Designing a minibinder against peroxiredoxin-1

Peroxiredoxin-1 is an antioxidant enzyme that reduces peroxides. The site addressed here is a largely helical surface, bordered by loops and strands, where aromatic and aliphatic side chains lie among polar ones. The binder has 91 residues and meets it with three helices.

Target sequence: MSLGPFLETALSSFILPLSWSTVAVTMSAGNAKIGRPAPNFRATAVMPDQQFKDISLSDYRGKYVVLFFYPLDFTFVCPTEIIAFSDRAEEFKKLNCQVIGASVDSHFCHLAWVNTVKKQGGLGPVNIPLVSDAKRTIAQDYGVLKADEGISFRGLFIIDEKGILRQITINDLPVGRSVDETLRLIQAFQFTDKYGEVCPAGWKPGSDTIKPDVKGSKEYFSKQN

Starting binder: GKKKKIIKEAEKFIKELLKDFLKNVFNIENLEEFEKVLRKMYKKFEKKFSKYDDDEEYDELLDEFILFAESLVRVFIFFLLLDEEEKKEKQ

The predicted pose of the binder on its target:
């Protein structure tokens, strides 16, 4: 029985990613296309009750899903987005929408982060599942893997109740996403699906919409004067 | 069945190791002390689960423990960096 090779393997797995990699880093563009089924996945998540559970995207048929990627656990910037979506999870629930966060970190790292207080750089408890994309296949399938660093760009994907991808946002690492904009887009898609009308630029719930024909569009634009 | 129960038992055990680690992480001052903590955790894991070393699922148990240890390295490095930032602010 030898502990040395085990510890070398464990340390090498983390230390080598801290040095730059010699492996080819170009990945495919992914398979996340607006209007098509969002790529399915099955992965271990830390649930709001802090239990580990294997979840699949297909488990959420019948609900909208907001799947958002963040680069890494235990950073000074990433918690603000996750906390913002978590604190407002009930607003998404009222729209029949599940929010799910994902990073390349293990479910053990996620669990450690939710069990570390914010004062000490932790995340604290959250009201949304955190998916472990340790194999990077989810980020690769969604086209958000920064292959040279092995982390995810800040991608956000709105997936409707039929599993169809409706909206993609991808930000570079230093800029987070907006909860308000995400909620606005879900409501706009739900409205247009129900009524067949078009939400114009800057539309907010309750604003005028455009009927998608010549007569109806003229009605809208005449009101704008 | 029996295979799934062994995995679940290991998950519970590893979660307790994680909780104990987080309670004591600020008492671990350097990488040498951290390595001793990991070695102690491995000995506890081995003591509890080595009776399954002939079973097919034992490789899966070892893989989970390795992932856990890798995760703790990342977490501990974060706390070392945080401690260094706090020392700079006091200077």
């Amino acid at each position: 029985m030898s502990l040395g090779p085990f510890l070398e393997t464990a340390l090498s797995s983390f230390i080598l990613p801290l040095s730059w990699s010699t492996v080819a880093v170009t990945m495919s563009a992914g398979n996340a296309k607006i209007g098509r089924p969002a790529p399915n996945f099955r992965a271990t998540a830390v649930m709001p009750d802090q239990q580990f559970k294997d979840i699949s995207l297909s488990d959420y048929r019948g609900k909208y899903v907001v799947l958002f990627f963040y680069p890494l656990d235990f950073t000074f910037v990433c918690p603000t987005e996750i906390i913002a979506f978590s604190d407002r999870a009930e607003e998404f629930k009222k729209l029949n929408c599940q929010v799910i966060g994902a990073s390349v970190d293990s479910h053990f790292c996620h669990l450690a982060w939710v069990n570390t207080v914010k004062k000490q750089g932790g995340l604290g408890p959250v009201n949304i599942p955190l998916v472990s994309d340790a194999k990077r296949t989810i980020a690769q399938d969604y086209g958000v893997l920064k292959a040279d660093e092995g982390i995810s760009f800040r991608g956000l994907f709105i997936i409707d109740e039929k599993g169809i991808l409706r909206q993609i946002t991808i930000n570079d690492l230093p800029v987070g996403r907006s909860v308000d904009e995400t909620l606005r887009l879900i409501q706009a898609f739900q409205f247009t699906d129900k009524y067949g009308e078009v939400c114009p630029a800057g539309w907010k719930p309750g604003s005028d919409t455009i009927k998608p024909d010549v007569k109806g569009s003229k009605e809208y634009f005449s009101k704008q004067n | 069945g029996k295979k799934k129960k062994i995995i679940k038992e290991a998950e519970k055990f590893i979660k307790e190791l994680l909780k104990d680690f987080l309670k004591n992480v600020f008492n671990i001052e350097n990488l040498e002390e951290f390595e001793k903590v990991l070695r102690k955790m491995y000995k506890k894991f081995e003591k509890k689960f080595s009776k399954y070393d002939d079973d097919e699922e034992y490789d899966e148990l070892l893989d989970e423990f390795i992932l856990f240890a890798e995760s703790l390295v990342r977490v501990f490095i974060f706390f070392l960096l945080l401690d260094e930032e706090e020392k700079k602010e006091k200077q």

All structures and changes in binding described here are computed, and none is measured. Each design is made from the best design so far and compared with it. Residues belong to the binder unless marked as the target's.

What happens when p.Ile14Leu in helix 1 is combined with p.Phe78His in helix 3? Predicted affinity rises. Leu14 rests against target Phe108, as the isoleucine did. Phe78 lay against target Phe74, Phe76 and Gly121; histidine gives up Phe76, keeps the other two and adds a hydrogen bond to the backbone of target Gln120. A ring that can also hydrogen-bond plausibly suits this partly polar spot. However, the binder also shifts, bringing Glu11 into a hydrogen bond with target His107, so neither substitution can be credited alone. Both are carried forward.

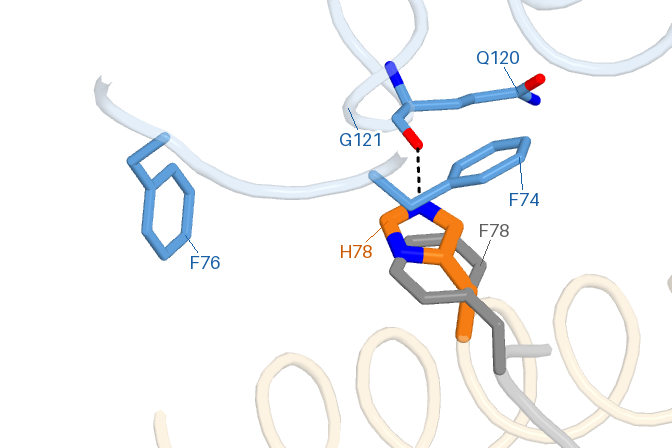
The site of p.Phe78His with target Phe74, Phe76, Gln120 and Gly121; in all close-ups the old side chain is gray, the new one orange and the target's residues blue. These views use one predicted model apiece and draw its polar contacts as dashes; the text counts only contacts that most of the models share.

How does the binder respond to p.Lys15Met and p.Phe26Lys in helix 1, with p.Phe45Met in helix 2? Predicted binding is essentially unchanged, and the substitutions are set aside. Lys15 hydrogen-bonds to target Gln51 and the backbone of target Gln50. Methionine cannot replace those bonds, but it lies against target Gln51, Phe52 and Leu111, which may compensate. Lys26 only grazes target Gln120, where the phenylalanine made firmer contact, and position 45 stays clear of the target.

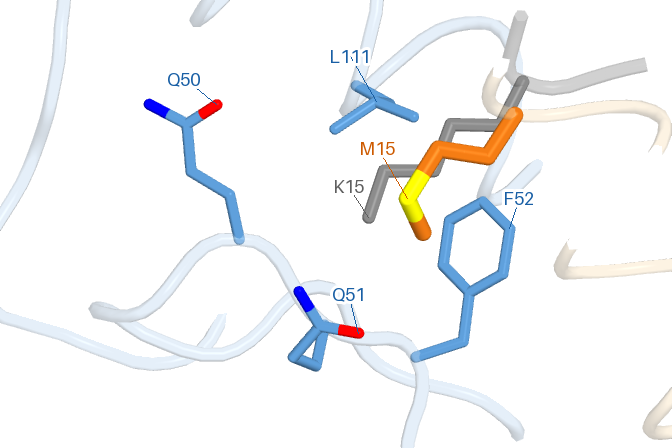
Position 15 in p.Lys15Met, beside target Gln50, Gln51, Phe52 and Leu111.

What follows from p.Arg39Phe and p.Glu46Ile in helix 2, plus p.Ser71Phe in helix 3? The combination is predicted to diminish binding severely, and no reliable complex emerges. Arg39 only brushed target Leu7, and Glu46 had no lasting contact. Ser71, in contrast, hydrogen-bonded to target Ser106 while fitting against target Phe108 and Cys109. A phenyl ring would remove that bond and probably crowd the space, making it the likeliest cause, though it is not tested alone.

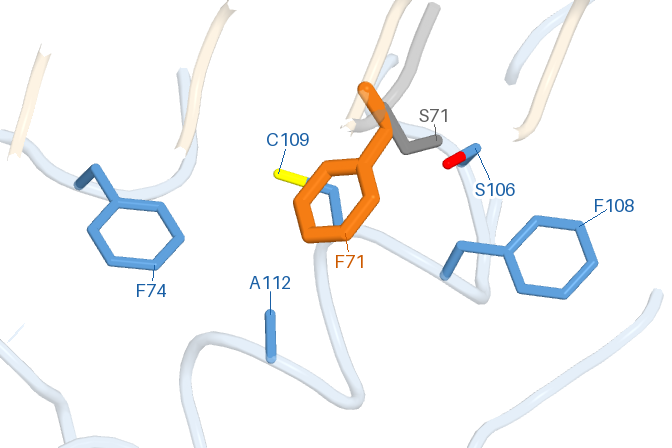
The substitution p.Ser71Phe among target Phe74, Ser106, Phe108, Cys109 and Ala112.

What is the effect of p.Phe68Tyr, p.Glu70Gln and p.Phe79Tyr, all in helix 3? Predicted affinity holds about level, so nothing is kept. The tyrosines reproduce the phenylalanines' contacts, with target Phe108 at position 68 and target Thr116 and Gln120 at position 79. Their hydroxyls appear to be accommodated without finding partners. Gln70 reaches target Ala10, which the glutamate did not steadily touch, with no evident benefit.

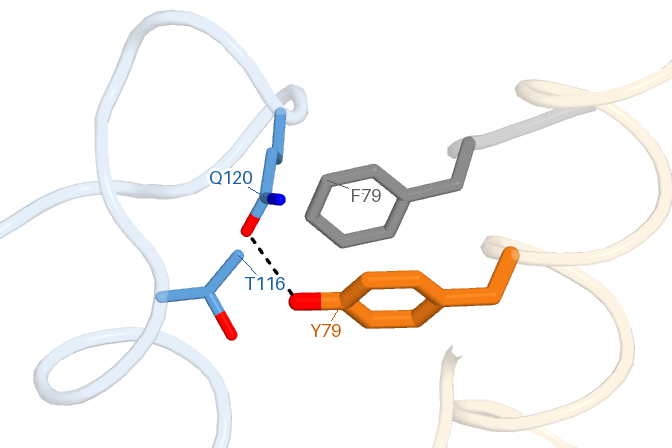
A view of p.Phe79Tyr with target Thr116 and Gln120.

How does helix 1 fare with p.Glu11Leu and p.Leu22Lys? The pair is expected to reduce affinity and is dropped. Leu11 keeps the contact with target Phe52 and adds target Phe108, but loses the hydrogen bond to target His107. Leu22 sat against the small, nonpolar target Ala112; lysine turns instead to target Asn115 and Thr116, bonding to the former's backbone. The binder shifts, and Phe79 loses target Thr116. The new polar contact may be a poor exchange for leucine's hydrophobic fit, although either substitution could contribute.

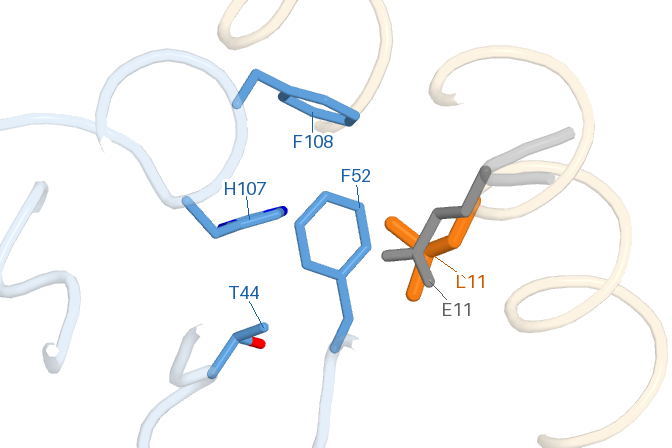
Position 11 in p.Glu11Leu, with target Thr44, Phe52, His107 and Phe108.

Where do p.Glu70Tyr and p.His78Leu in helix 3 lead? Predicted affinity falls sharply. Tyr70 gains a contact with target Ala10, but Leu78 retains only target Phe74, losing target Gly121 and the hydrogen bond to the backbone of target Gln120. The binder again changes position. Both phenylalanine and histidine at 78 reached target Gly121, so a flat ring may span this loop better than a branched chain does. The bulky tyrosine could share the blame.

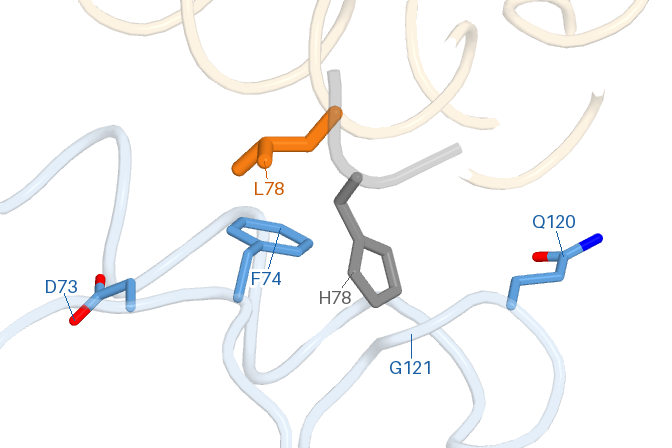
The substitution p.His78Leu near target Asp73, Phe74, Gln120 and Gly121.

What comes of p.Leu14Lys in helix 1, together with p.Phe68Leu and p.Arg74Lys in helix 3? Predicted binding is about the same, and the best design so far stands. Lys14 and Leu68 both still touch target Phe108, the lysine presumably through its hydrocarbon stem. Lys74 preserves arginine's salt bridge with target Asp105 and its hydrogen bond to the backbone of target Asp73, and also lies against target Phe14 and Cys109. Either positive side chain seems able to serve here.

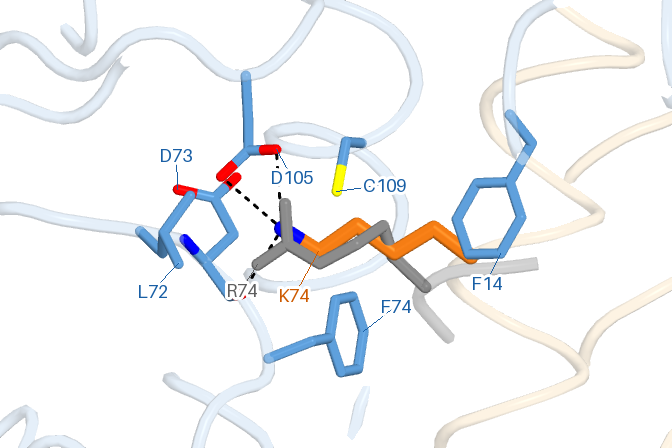
The site of p.Arg74Lys with target Phe14, Leu72, Asp73, Phe74, Asp105 and Cys109.

What results from p.Leu22Phe in helix 1 with p.Leu67Ala and p.Ala69Pro in helix 3? Predicted binding is greatly reduced, with no dependable placement of the binder. Leu22 had fitted against target Ala112, where phenylalanine may be too large. Leu67 had touched target Ser106, which alanine may not reach. Ala69 had no steady target contact, but proline lacks the backbone NH needed for helical hydrogen bonding and could distort the main binding helix. These explanations cannot be separated.

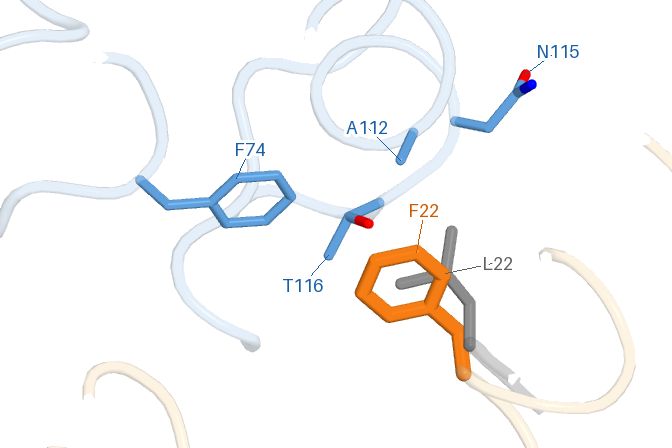
A view of p.Leu22Phe with target Phe74, Ala112, Asn115 and Thr116.

How do p.Glu46Lys in helix 2 and p.Arg74Lys and p.Phe79His in helix 3 play out? Predicted affinity barely moves, and none is adopted. The charge reversal at 46 lies away from the target, and Lys74 again holds both of arginine's polar links. His79 loses target Thr116 and only skims target Gln120, suggesting that the phenylalanine's full contact is dispensable.

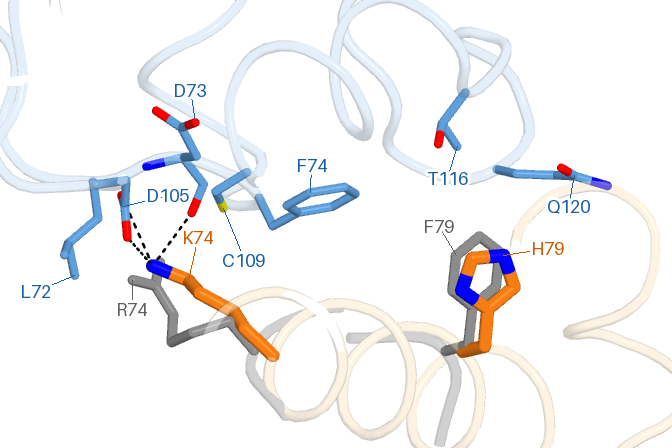
The substitutions p.Arg74Lys and p.Phe79His with target Leu72, Asp73, Phe74, Asp105, Cys109, Thr116 and Gln120.

What if p.Arg74Lys is paired with p.Tyr42Met in helix 2? Predicted binding is again effectively unchanged, so the pair is left behind. Tyr42 only grazed target Leu3 and Leu7, so little is lost when methionine makes no steady contact. Lysine maintains the links to target Asp73 and Asp105 and adds contact with target Cys109.

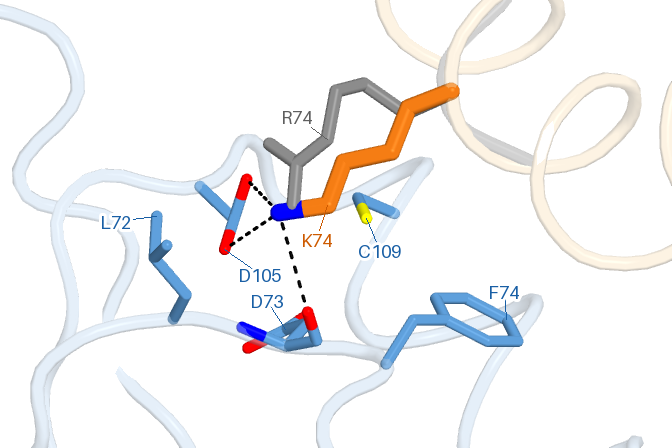
Position 74 in p.Arg74Lys, beside target Leu72, Asp73, Phe74, Asp105 and Cys109.

What do p.Lys15Met in helix 1 and p.Glu46Leu in helix 2 do together? They leave predicted affinity much as it was and are not retained. Position 46 remains out of contact, so this is a cleaner look at Met15. It again trades lysine's hydrogen bonds to target Gln50 and Gln51 for packing against target Gln51 and Phe52, while keeping target Leu111. The trade appears roughly even.

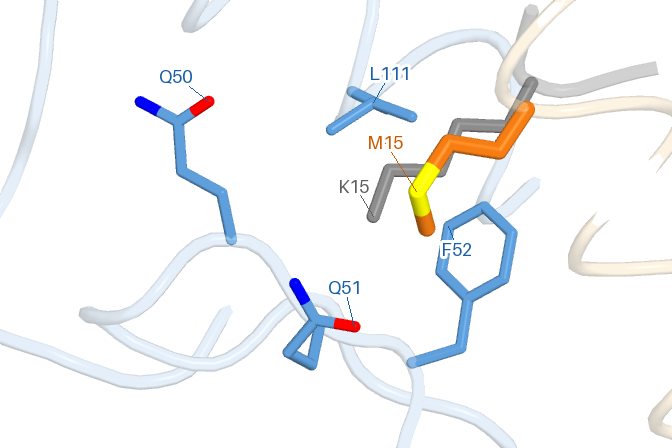
The site of p.Lys15Met with target Gln50, Gln51, Phe52 and Leu111.

What is the consequence of p.Leu18Phe in helix 1 and p.Val73Ile in helix 3? These larger side chains are predicted to diminish binding. Leu18 contacted target Leu111 and Ala112, whereas phenylalanine exchanges Leu111 for target Phe108. Ile73 keeps valine's contact with target Phe14 and adds target Leu11. Elsewhere, Ser71 loses contact with target Cys109 and His78 with target Gly121. Extra bulk at one or both positions may keep helix 3 from seating closely.

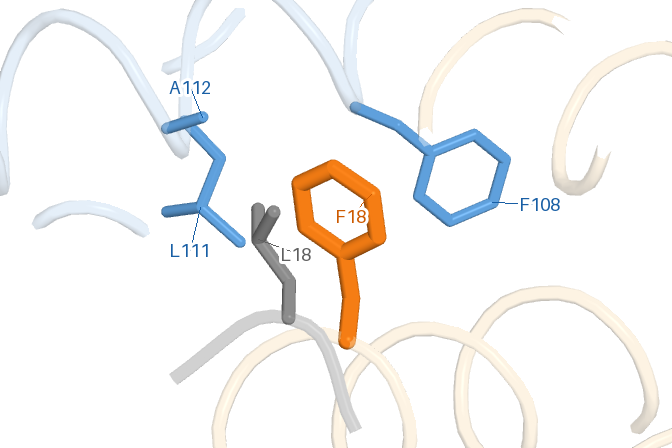
The substitution p.Leu18Phe among target Phe108, Leu111 and Ala112.

How does the interface take p.Leu22Ala and p.Phe26Ala in helix 1, with p.Phe79Met in helix 3? Predicted affinity falls steeply. The short alanines reach neither target Ala112 nor target Gln120, the respective partners of Leu22 and Phe26. Met79 keeps target Gln120 but loses target Thr116, and Ser71 no longer hydrogen-bonds to target Ser106. Weaker contacts at 26 and 79 were each tolerated earlier, which points to the loss of Leu22 or to the combined thinning of this patch.

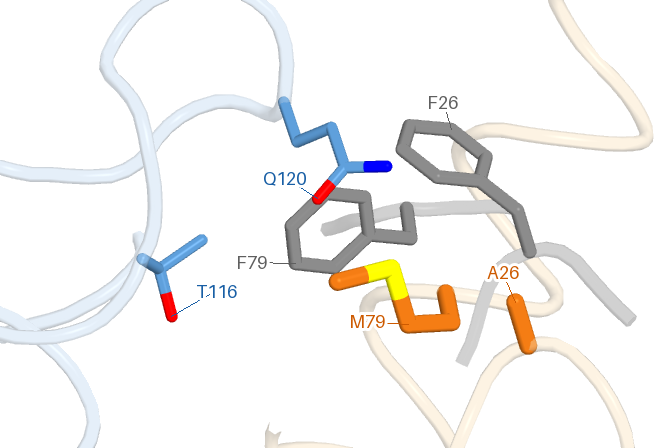
A view of p.Phe79Met and p.Phe26Ala with target Thr116 and Gln120.

What happens to helix 3 with p.Phe68Arg, p.Arg74Met and p.Leu82Asn? The set is expected to reduce affinity drastically, and no trustworthy bound arrangement is found. Methionine cannot form the salt bridge to target Asp105 or the side-chain hydrogen bond to target Asp73 that arginine and lysine both supply. Arg68 puts a charge where phenylalanine, tyrosine and leucine all lay against target Phe108, and Asn82 replaces a leucine that touched target Gln120. Losing the charge at 74 is a plausible cause, but the other two may matter as well.

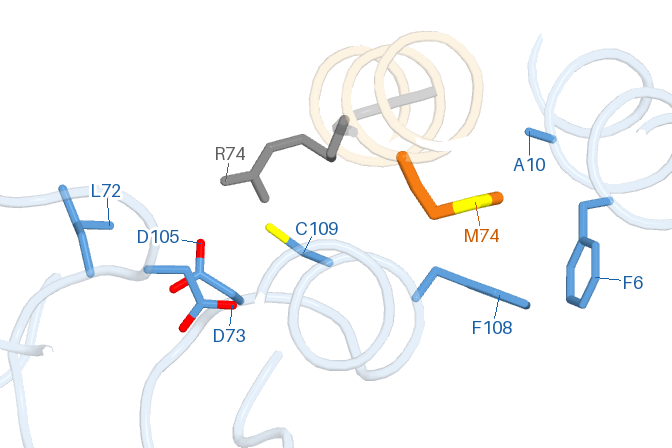
The site of p.Arg74Met with target Phe6, Ala10, Leu72, Asp73, Asp105, Phe108 and Cys109.

What about p.Glu11Gln and p.Lys19Tyr in helix 1, along with p.Lys43Arg in helix 2? This design is predicted to boost binding, and all three substitutions are carried forward. Lys19 had no steady target contact, whereas tyrosine lays its ring against target Leu111, plausibly extending the hydrophobic interface. Gln11 keeps target Phe52 without glutamate's hydrogen bond to target His107, so that bond appears dispensable. Position 43 stays out of contact, while Leu67 regains target Phe108. Tyr19 is an appealing explanation, but its contribution is not isolated.

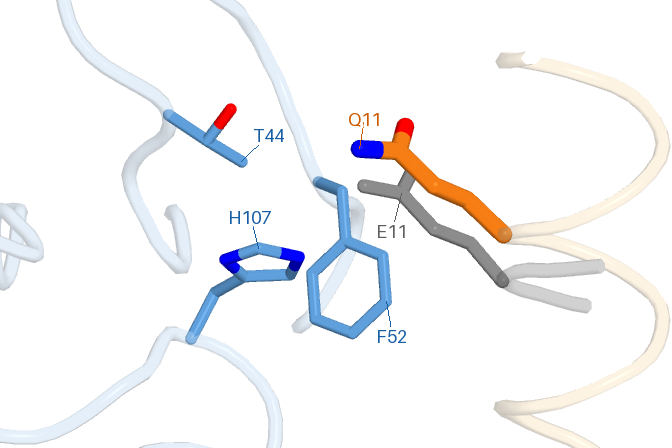
Position 11 in p.Glu11Gln, with target Thr44, Phe52 and His107.

How does this new best design so far respond to p.Glu9Lys in helix 1, p.Tyr42Met in helix 2 and p.Arg74Lys in helix 3? Predicted binding is essentially unchanged, and the substitutions are not kept. Position 9 makes no steady target contact with either charge. Tyr42 touches target Phe6 in this background, and methionine preserves that contact while adding target Leu3. Lys74 retains arginine's interactions with target Phe14, Asp73 and Asp105, consistent with the charge mattering more than the exact side chain.

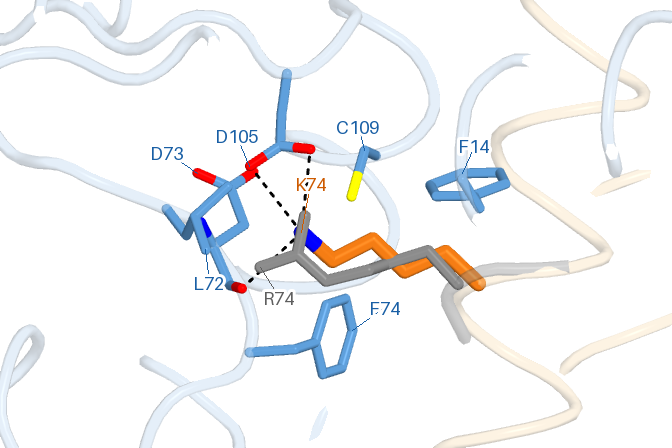
The substitution p.Arg74Lys among target Phe14, Leu72, Asp73, Phe74, Asp105 and Cys109.

The best design overall carries p.Glu11Gln, p.Ile14Leu, p.Lys19Tyr, p.Lys43Arg and p.Phe78His. Its predicted binding is improved over the starting binder, and its interface is modelled with confidence.

Final binder: GKKKKIIKEAQKFLKELLYDFLKNVFNIENLEEFEKVLRKMYRKFEKKFSKYDDDEEYDELLDEFILFAESLVRVFIHFLLLDEEEKKEKQ

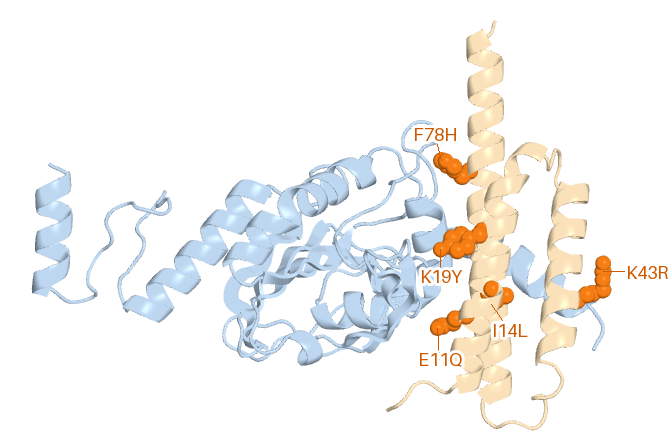
The whole final complex, with the target pale blue, the binder pale orange and the side chains that differ from the start as orange spheres.

For this target, the predictions favor a close-fitting hydrophobic surface with a few well-placed polar groups, though these preferences are inferred from combined substitutions. On helix 3, they favor a small hydrogen-bonding serine at 71 facing target Ser106, arginine or lysine at 74 facing target Asp105, and histidine at 78 reaching the backbone of target Gln120. Position 68 accepts an aromatic residue or leucine against target Phe108. On helix 1, they favor leucines at 18 and 22 over target Leu111 and Ala112, with tyrosine at 19 and glutamine at 11 alongside. Positions 14, 15, 26 and 79 allow some variety, as does much of the sampled part of helix 2.

The predictions argue against added bulk at 71 or at 18 and 73 together, replacing Leu22, and putting leucine at 78. They also discourage removing the positive charge at 74, introducing one at 68, and placing proline within helix 3.